A helical minibinder on a hemerythrin-like domain

The surface covered in this case belongs to a hemerythrin-like domain-containing protein from Telmatospirillum. It runs from a stretch near the amino terminus, mostly loop and rich in nonpolar side chains, onto a helix where small residues lie among charged ones. A minibinder of 67 residues lays two helices across it.

Target sequence: MTLVWNVEYFLGIPEMDAEHCRIIEMINRLDDARGRADALPTAWRIVNELADYIALHFTHEESLMERSGYADLPSHREAHRAFEERVEDLRSRANLENGEVRALLQQWLEEHILKIDRAYVPHVQDWQDRRIGDGGGQ

Starting binder sequence: NEALRRRAKELKKDIKALEKGKERIREQAKEKNNGEYTEKQKKSLRYLDYAIDYMEDKLEEVERELQ

Modelled complex:
């Protein structure tokens, strides 16, 4: 059953939304391959793609939090490092199952995007509104 | 320039994923709503369109610097 992009996944920050959509699509690719002959090769490709991609994504996200002055950036960085370690653990295994990669990505979606990333959104949105020069029209 | 080429590749993958996201919403609407989008789906499509436009502009900038 494929995961469809949900309005709740949007932070309202287009570069982050694009990068998050790419990881959501990795989940959908795993689901599309379930029960097929290419399920295992697909899981390996996705683990490698994720490893290559998350360093870039986390760098962009941490830069955004730093530029906006988000106070809890250090805790967010720790979560990023922990996730990177989990991805590397999967890459180092002799055997990999589609379900293991899927579970990692699902947990990242629920804990990272829906919880940890959402925590910085009001702060970053307020910072962006001030930079646009919004004179407080309400 | 290798960093710029790598950036362009990643941007193309981001755009492809965003376009696939729109396709998956379209498929869901066909399965559950007789092809009509819910208000949440319409909002998701607007966010996806905005992100696609943003990332396409970024890709054009990178490709100009490579030429």
């Amino acid at each position: 059953m494929t995961l469809v992009w949900n309005v709740e996944y949007f932070l309202g920050i287009p570069e982050m939304d694009a990068e998050h959509c790419r990881i959501i699509e990795m989940i959908n690719r795993l689901d599309d391959a379930r029960g097929r002959a290419d399920a295992l090769p697909t899981a390996w490709r996705i683990v490698n793609e994720l490893a290559d991609y998350i360093a870039l994504h986390f760098t962009h996200e941490e830069s955004l939090m730093e530029r906006s002055g988000y106070a809890d950036l250090p805790s967010h960085r720790e979560a990023h490092r922990a996730f990177e370690e989990r991805v590397e653990d999967l890459r180092s295994r002799a055997n990999l199952e589609n379900g293991e990669v899927r579970a990692l990505l699902q947990q990242w979606l629920e804990e990272h995007i829906l919880k940890i990333d959402r925590a910085y959104v009001p702060h970053v949105q307020d910072w962006q509104d001030r930079r646009i020069g919004d004179g407080g029209g309400q | 320039n290798e960093a710029l080429r790598r950036r362009a590749k990643e941007l193309k993958k981001d755009i492809k994923a965003l376009e696939k996201g729109k396709e998956r919403i379209r498929e869901q609407a066909k399965e559950k709503n007789n092809g009509e989008y819910t208000e949440k789906q319409k909002k998701s499509l607007r966010y996806l369109d905005y992100a696609i436009d943003y990332m396409e502009d970024k890709l054009e900038e990178v490709e100009r610097e490579l030429q």

All structures and effects on binding here are computed, not measured, and reflect how a structure prediction model judges the interface. Each step makes one or more replacements in the reference, the best design so far, and these carry forward only if the variant improves on it.

Step 1 makes Lys13Pro, Ala17Asp and Arg24Tyr in the binder's first helix. Lys13 and Ala17 rest against target Arg22, while Arg24 touches target Thr2 and Asn28 and forms salt bridges with Glu25 and Asp32. The combination is predicted to be strongly deleterious. No reliable bound arrangement emerges. Proline may disturb the helix, and tyrosine cannot replace arginine's charge, but these effects are not separated.

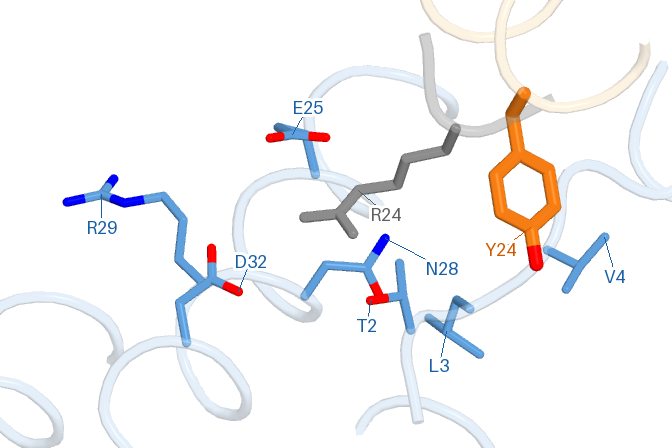
Arg24Tyr near target Thr2, Glu25, Asn28 and Asp32, with the old side chain in gray, the new one in orange and target residues in blue. Throughout, dashed lines are the polar contacts of just the one model drawn; the text goes by what most predictions agree on, which may be fewer bonds.

Step 2 alters the second helix with Tyr47Ile, Leu48Met, Tyr50Trp and Tyr54Leu. The original residues cover target Phe10, Trp5, Pro14 and the Pro14–Glu15 pair, respectively. The predicted effect is deleterious. The new residues keep those partners, Met48 adds target Phe10, and binder Lys58 pairs with target Glu15, although binder Ile25 leaves target Val4. These contacts do not readily explain the decline.

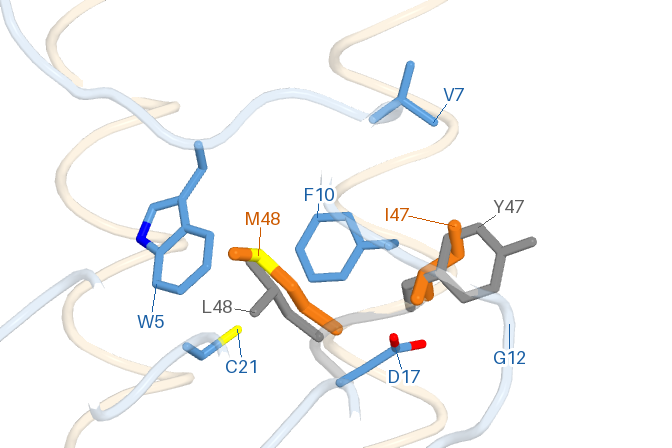
Tyr47Ile and Leu48Met beside target Trp5, Val7 and Phe10.

Step 3 is Met55Arg alone, replacing a methionine that lies against target Glu15 and Ala18. It is predicted to be strongly deleterious, and the binder can no longer be placed with confidence. Despite the nearby glutamate, the space over target Ala18 probably suits a nonpolar chain better than a bulky charged one.

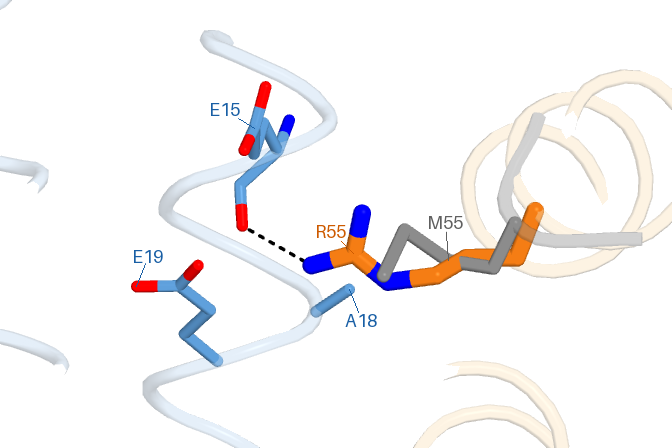
Met55Arg with target Glu15, Ala18 and Glu19.

Step 4 combines Ala17Leu, Arg24Ser and Leu48Val. In the reference, Ala17 meets target Arg22, Arg24 bridges target Glu25 and Asp32, and Leu48 touches target Trp5. Together the replacements are predicted to be deleterious. The binder shifts, with Leu17 spreading over target Cys21, Arg22 and Glu25 and Val48 meeting target Phe10. Serine cannot maintain the salt bridges, a plausible cost that the added packing may not repay.

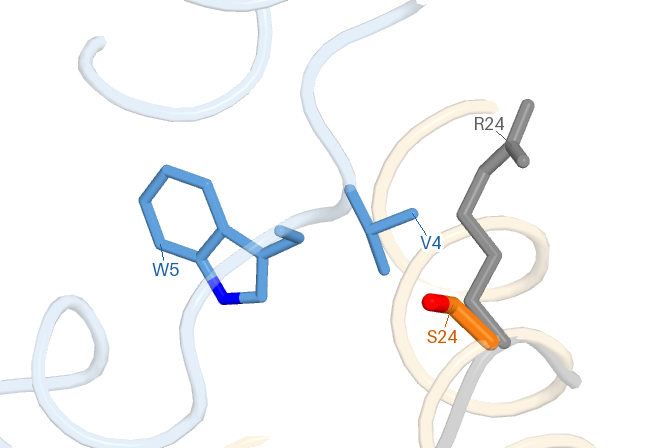
Arg24Ser near target Val4 and Trp5, with the old binder superimposed on the new pose.

Step 5 introduces Arg24Tyr, Ile25Asp and Met55Tyr, at residues that respectively pair with target Glu25 and Asp32, touch target Val4, and cover target Glu15 and Ala18. The prediction is strongly deleterious, with no dependable model of the complex. Lost charge pairing, a carboxylate facing nonpolar surface and crowding by an aromatic ring could each contribute.

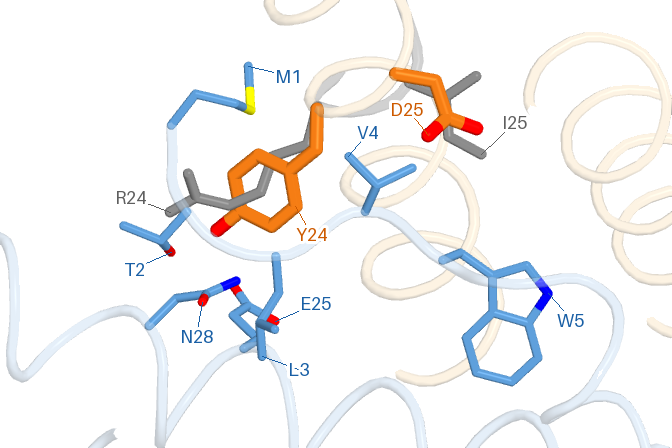
Arg24Tyr and Ile25Asp with target Val4, Trp5, Glu25 and Asn28.

Step 6 makes the single replacement Leu48Lys, where the leucine leans on target Trp5. This is predicted to be strongly deleterious. The model finds no convincing placement for the binder, most likely because lysine would have to give up water around its charge to sit beside the target's aromatic rings.

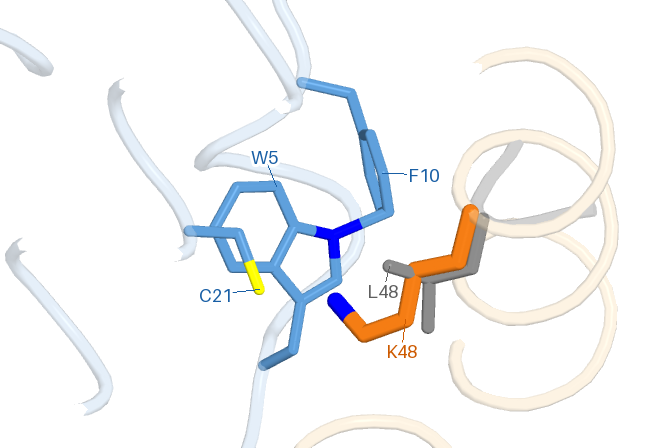
Leu48Lys near target Trp5, Phe10 and Cys21, with the variant superimposed on the earlier pose.

Step 7 brings Glu10Gln, Lys13Leu, Lys43Gln and Tyr47Gln. Binder Glu10 forms a salt bridge with target Arg22, and Lys13 holds a positive charge close to that same arginine; Lys43 and Tyr47 touch target Val7 and Phe10, respectively. The set is predicted to be beneficial, and the variant becomes the reference. Gln10 hydrogen bonds to target Arg22 and Leu13 lies against it. Gln43 stays on target Val7, while Gln47 keeps target Phe10 and adds hydrogen bonds to Trp5 and the Val7 backbone. Relief of repulsion and the new polar contacts are both reasonable explanations.

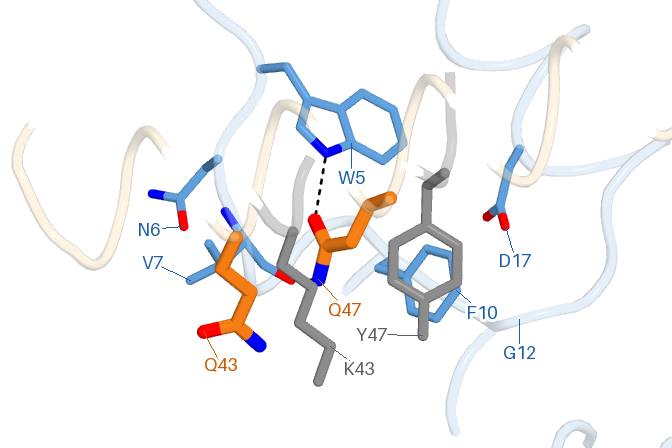
Tyr47Gln and Lys43Gln beside target Trp5, Val7 and Phe10.

Step 8, Ser44Ala, removes a hydroxyl from a residue that only grazes target Trp5, Asn6 and Val7. The replacement is predicted to be neutral and is not retained. Alanine makes similarly faint contact, suggesting that the hydroxyl contributes little in this reference.

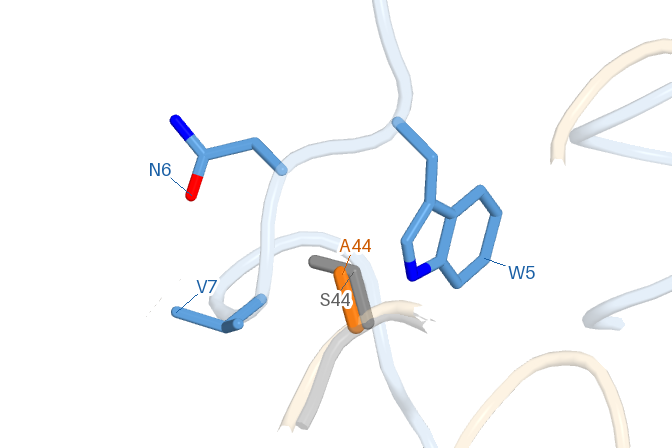
Ser44Ala with target Trp5, Asn6 and Val7.

Step 9 makes Leu18Phe, Gln28Asp, Gln47Glu and Ala51Gln. Binder Leu18 sits over target Ala18 and Cys21, Gln28 touches target Val4, Gln47 hydrogen bonds to target Trp5 and Val7, and Ala51 just reaches target Pro14. A strongly deleterious effect is predicted. Phe18 extends to target Asp17 and Gln51 to target Phe10, but Glu47 lacks the hydrogen bonds and binder Tyr50 loses target Phe10 and Pro14. Larger side chains in the middle of the interface may prevent their neighbours from settling.

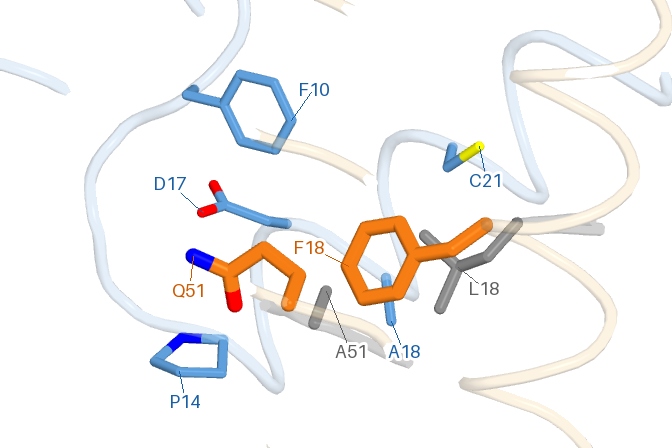
Leu18Phe and Ala51Gln with target Phe10, Pro14, Asp17, Ala18 and Cys21.

Step 10 is Gly21Leu, at a glycine in slight contact with target Cys21 and Glu25. It is predicted to be beneficial and enters the reference. The leucine reaches target Trp5 and Cys21, and the binder shifts so that its Ala17, Arg24 and Ile25 meet target Glu25, Leu3 and Trp5, respectively. Filling a vacant space with nonpolar surface appears to outweigh the lost hydrogen bond from binder Gln47 to target Trp5. Leucine also favors a helix more than glycine does.

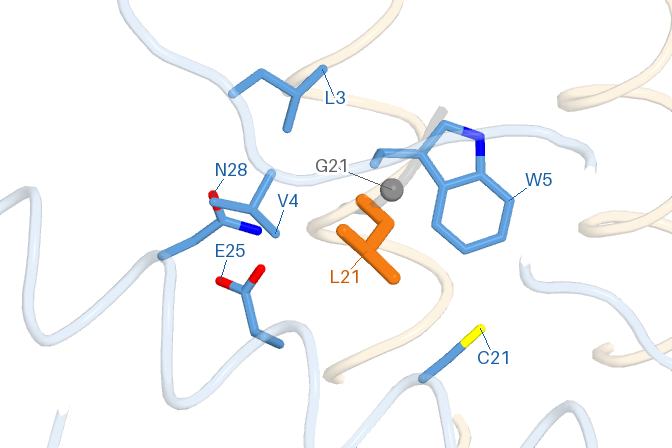
Gly21Leu among target Leu3, Trp5, Cys21 and Glu25.

Step 11 combines Leu13Lys, Arg24Met and Ala51Leu. Leu13 rests on target Arg22, Arg24 pairs with target Glu25 and Asp32, and Ala51 scarcely meets target Ala18. The result is predicted to be strongly deleterious. Lys13 returns a like charge to target Arg22, and Met24 touches target Thr2 and Val4 without salt bridges. Leu51 gains target Phe10, Pro14 and Asp17, yet binder Leu21 and Ile25 leave target Trp5. Poorer charge matching and the uncovered tryptophan probably both matter.

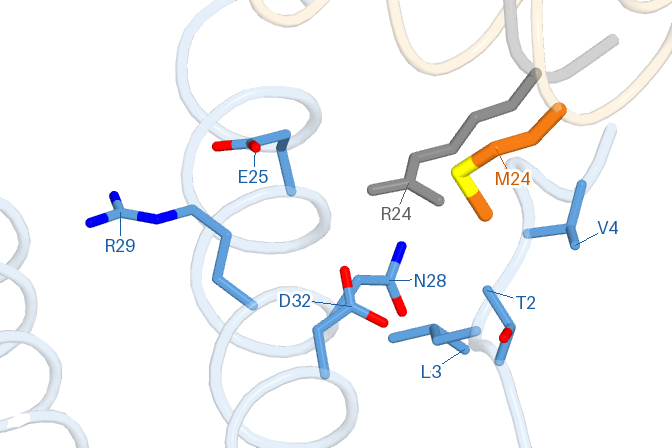
Arg24Met with target Thr2, Val4, Glu25 and Asp32.

Step 12 makes Lys40Gln, Gln43Asp and Leu48Gln. Lys40 brushes target Val7, Gln43 lies against it, and Leu48 now contacts target Phe10. These replacements are predicted to be strongly deleterious. Asp43 largely withdraws from the valine, Gln48 lies on target Trp5, and binder Ser44 loses a hydrogen bond to that tryptophan. A polar group at binder position 48 is a likely burden, consistent with the lysine of step 6.

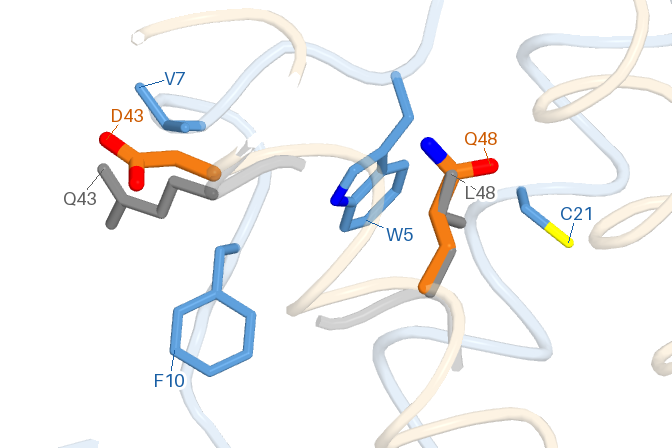
Leu48Gln and Gln43Asp beside target Trp5, Val7 and Phe10.

Step 13 introduces Ile25Asp, Glu31Phe and Lys58Tyr. Ile25 lies against target Trp5, whereas Glu31 only skims target Met1 and Lys58 target Glu15 and Gln138. The predicted outcome is strongly deleterious. Neither new ring finds a lasting partner, Asp25 hardly reaches the tryptophan, and binder Leu21 loses it too. A charge at the edge of this nonpolar cluster may be what loosens it.

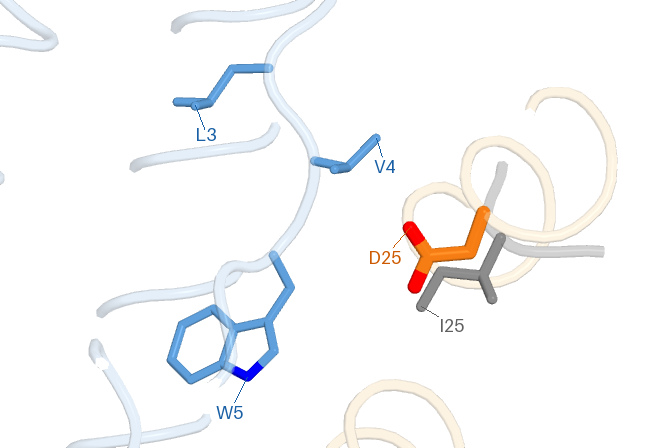
Ile25Asp near target Leu3, Val4 and Trp5.

Step 14 consists of Arg6Phe, Asp14Glu and Lys58Thr. Arg6 and Lys58 make little or no contact, while Asp14 forms a salt bridge with target Arg22 and a hydrogen bond with Tyr53, close to the like charge of target Glu19. The group is predicted to be beneficial and is carried forward. Phe6 meets target Leu56, and Thr58 has no lasting contact. Glu14, still near target Glu19, keeps the hydrogen bond and lies along the arginine without the salt bridge. Added nonpolar contact may explain the gain, though no replacement is tested alone.

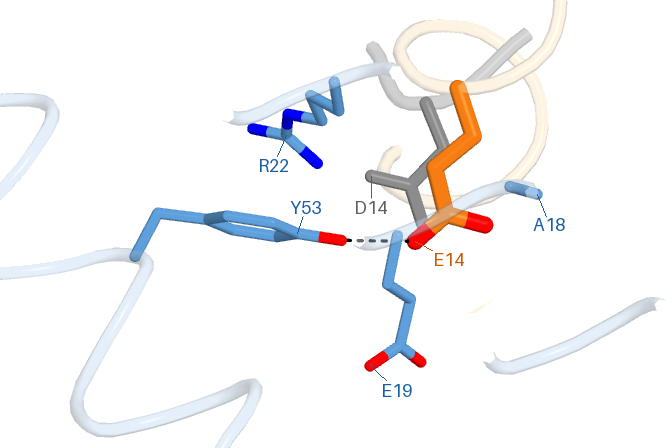
Asp14Glu with target Glu19, Arg22 and Tyr53.

Step 15 makes Gln10Glu, Leu21Gly, Lys32Arg and Gln47Glu. Gln10 contacts target Arg22 and Leu56, Leu21 covers target Trp5 and Cys21, Gln47 touches target Phe10, and Lys32 has no regular partner. This variant is predicted to be deleterious. Glu10 gains a salt bridge to target Arg22 and Glu47 a hydrogen bond to target Trp5, but glycine gives up the leucine's packing. Given step 10, that loss is the likeliest cause.

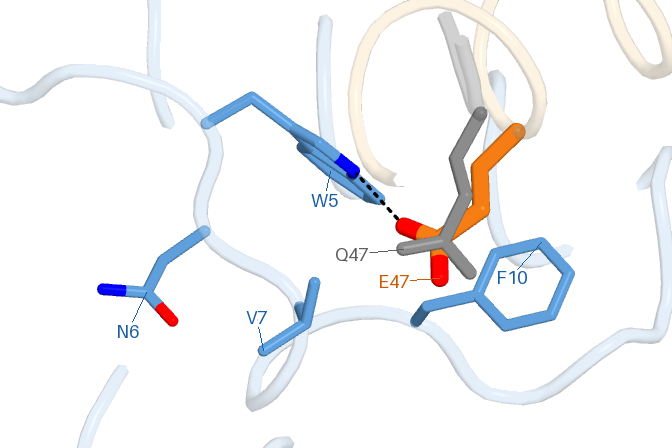
Gln47Glu beside target Trp5, Val7 and Phe10.

Step 16 combines Gln10Glu, Glu14Asp and Arg46Lys. Gln10 hydrogen bonds to target Arg22, Glu14 lies along it, and Arg46 makes no persistent contact. Their joint effect is predicted to be deleterious. Glu10 and Asp14 each form a salt bridge with the arginine, while Lys46 remains free. The contacts offer no clear explanation, but extra salt bridges evidently do not guarantee a better prediction.

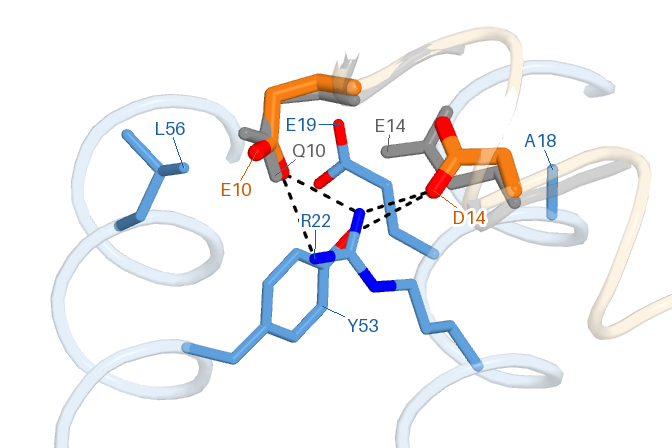
Glu14Asp and Gln10Glu with target Glu19, Arg22, Tyr53 and Leu56.

Step 17 brings Ala17Pro, Lys40Met and Tyr50Ile. Ala17 touches target Arg22 and Glu25, Lys40 target Val7, and Tyr50 target Pro14. The set is predicted to be strongly deleterious. Pro17 and Met40 keep those partners, but Ile50 nearly loses the target proline and binder Glu14 no longer lies along target Arg22. Strain from proline within a helix and the loss of the aromatic ring are plausible causes.

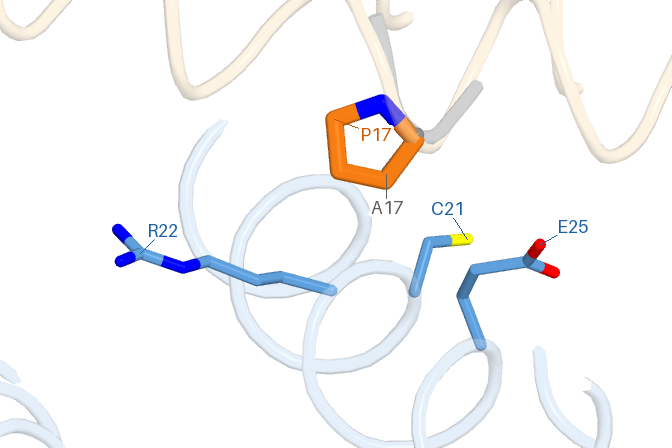
Ala17Pro near target Cys21, Arg22 and Glu25.

Step 18 makes Phe6Leu, Ala17Ile, Arg24Glu and Met55Ala. Phe6 contacts target Leu56, Ala17 target Arg22 and Glu25, Arg24 target Leu3, Glu25, Asn28 and Asp32, and Met55 target Ala18. The change is predicted to be strongly deleterious. The binder moves, and although Ile17 stays on target Arg22, Leu6, Glu24 and Ala55 all disengage. Glutamate is presumably repelled by the target's acidic pair, and the shortened side chains may fall short of their partners.

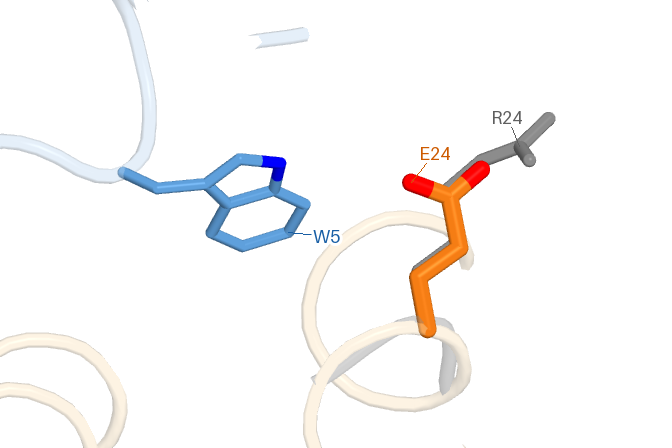
Arg24Glu and target Trp5, with the old binder superimposed on the new pose.

The best design is the reference established in step 14, which is predicted to bind far better than the start. It carries Arg6Phe, Glu10Gln, Lys13Leu, Asp14Glu, Gly21Leu, Lys43Gln, Tyr47Gln and Lys58Thr, and its interface is modelled with confidence.

Final binder sequence: NEALRFRAKQLKLEIKALEKLKERIREQAKEKNNGEYTEKQKQSLRQLDYAIDYMEDTLEEVERELQ

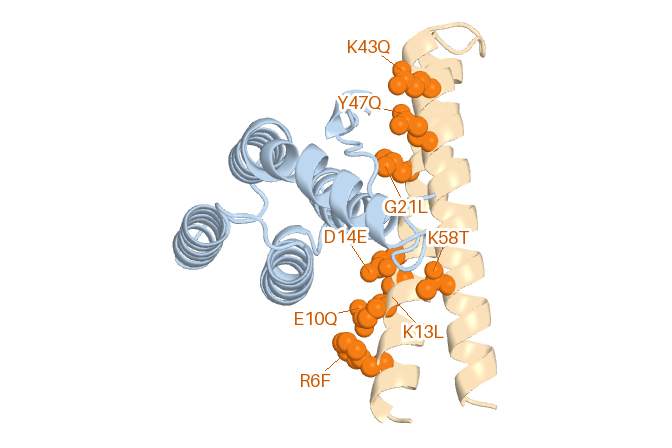
The whole final complex, with the target in pale blue, the binder in pale orange and side chains that differ from the start as orange spheres.

On this target, the predictions favor a nonpolar centre: binder Leu21, Ile25 and Leu48 around target Trp5, Phe10 and Cys21, with binder Leu18 and Met55 over target Ala18. Single replacements give the clearest evidence, supporting leucine over glycine at binder position 21 and opposing a positive charge at 48 or 55.

Grouped replacements suggest the remaining preferences. The favored binder keeps Arg24 opposite target Glu25 and Asp32, and surrounds target Arg22 with Gln10, Leu13 and Glu14. It places Phe6 against target Leu56, Gln47 against target Phe10, and Tyr50 and Tyr54 over target Pro14. The predictions disfavor variants with proline inside the binder's first helix, lysine beside target Arg22, aspartate at binder position 25, a polar side chain at 48, or added bulk at 18 and 51.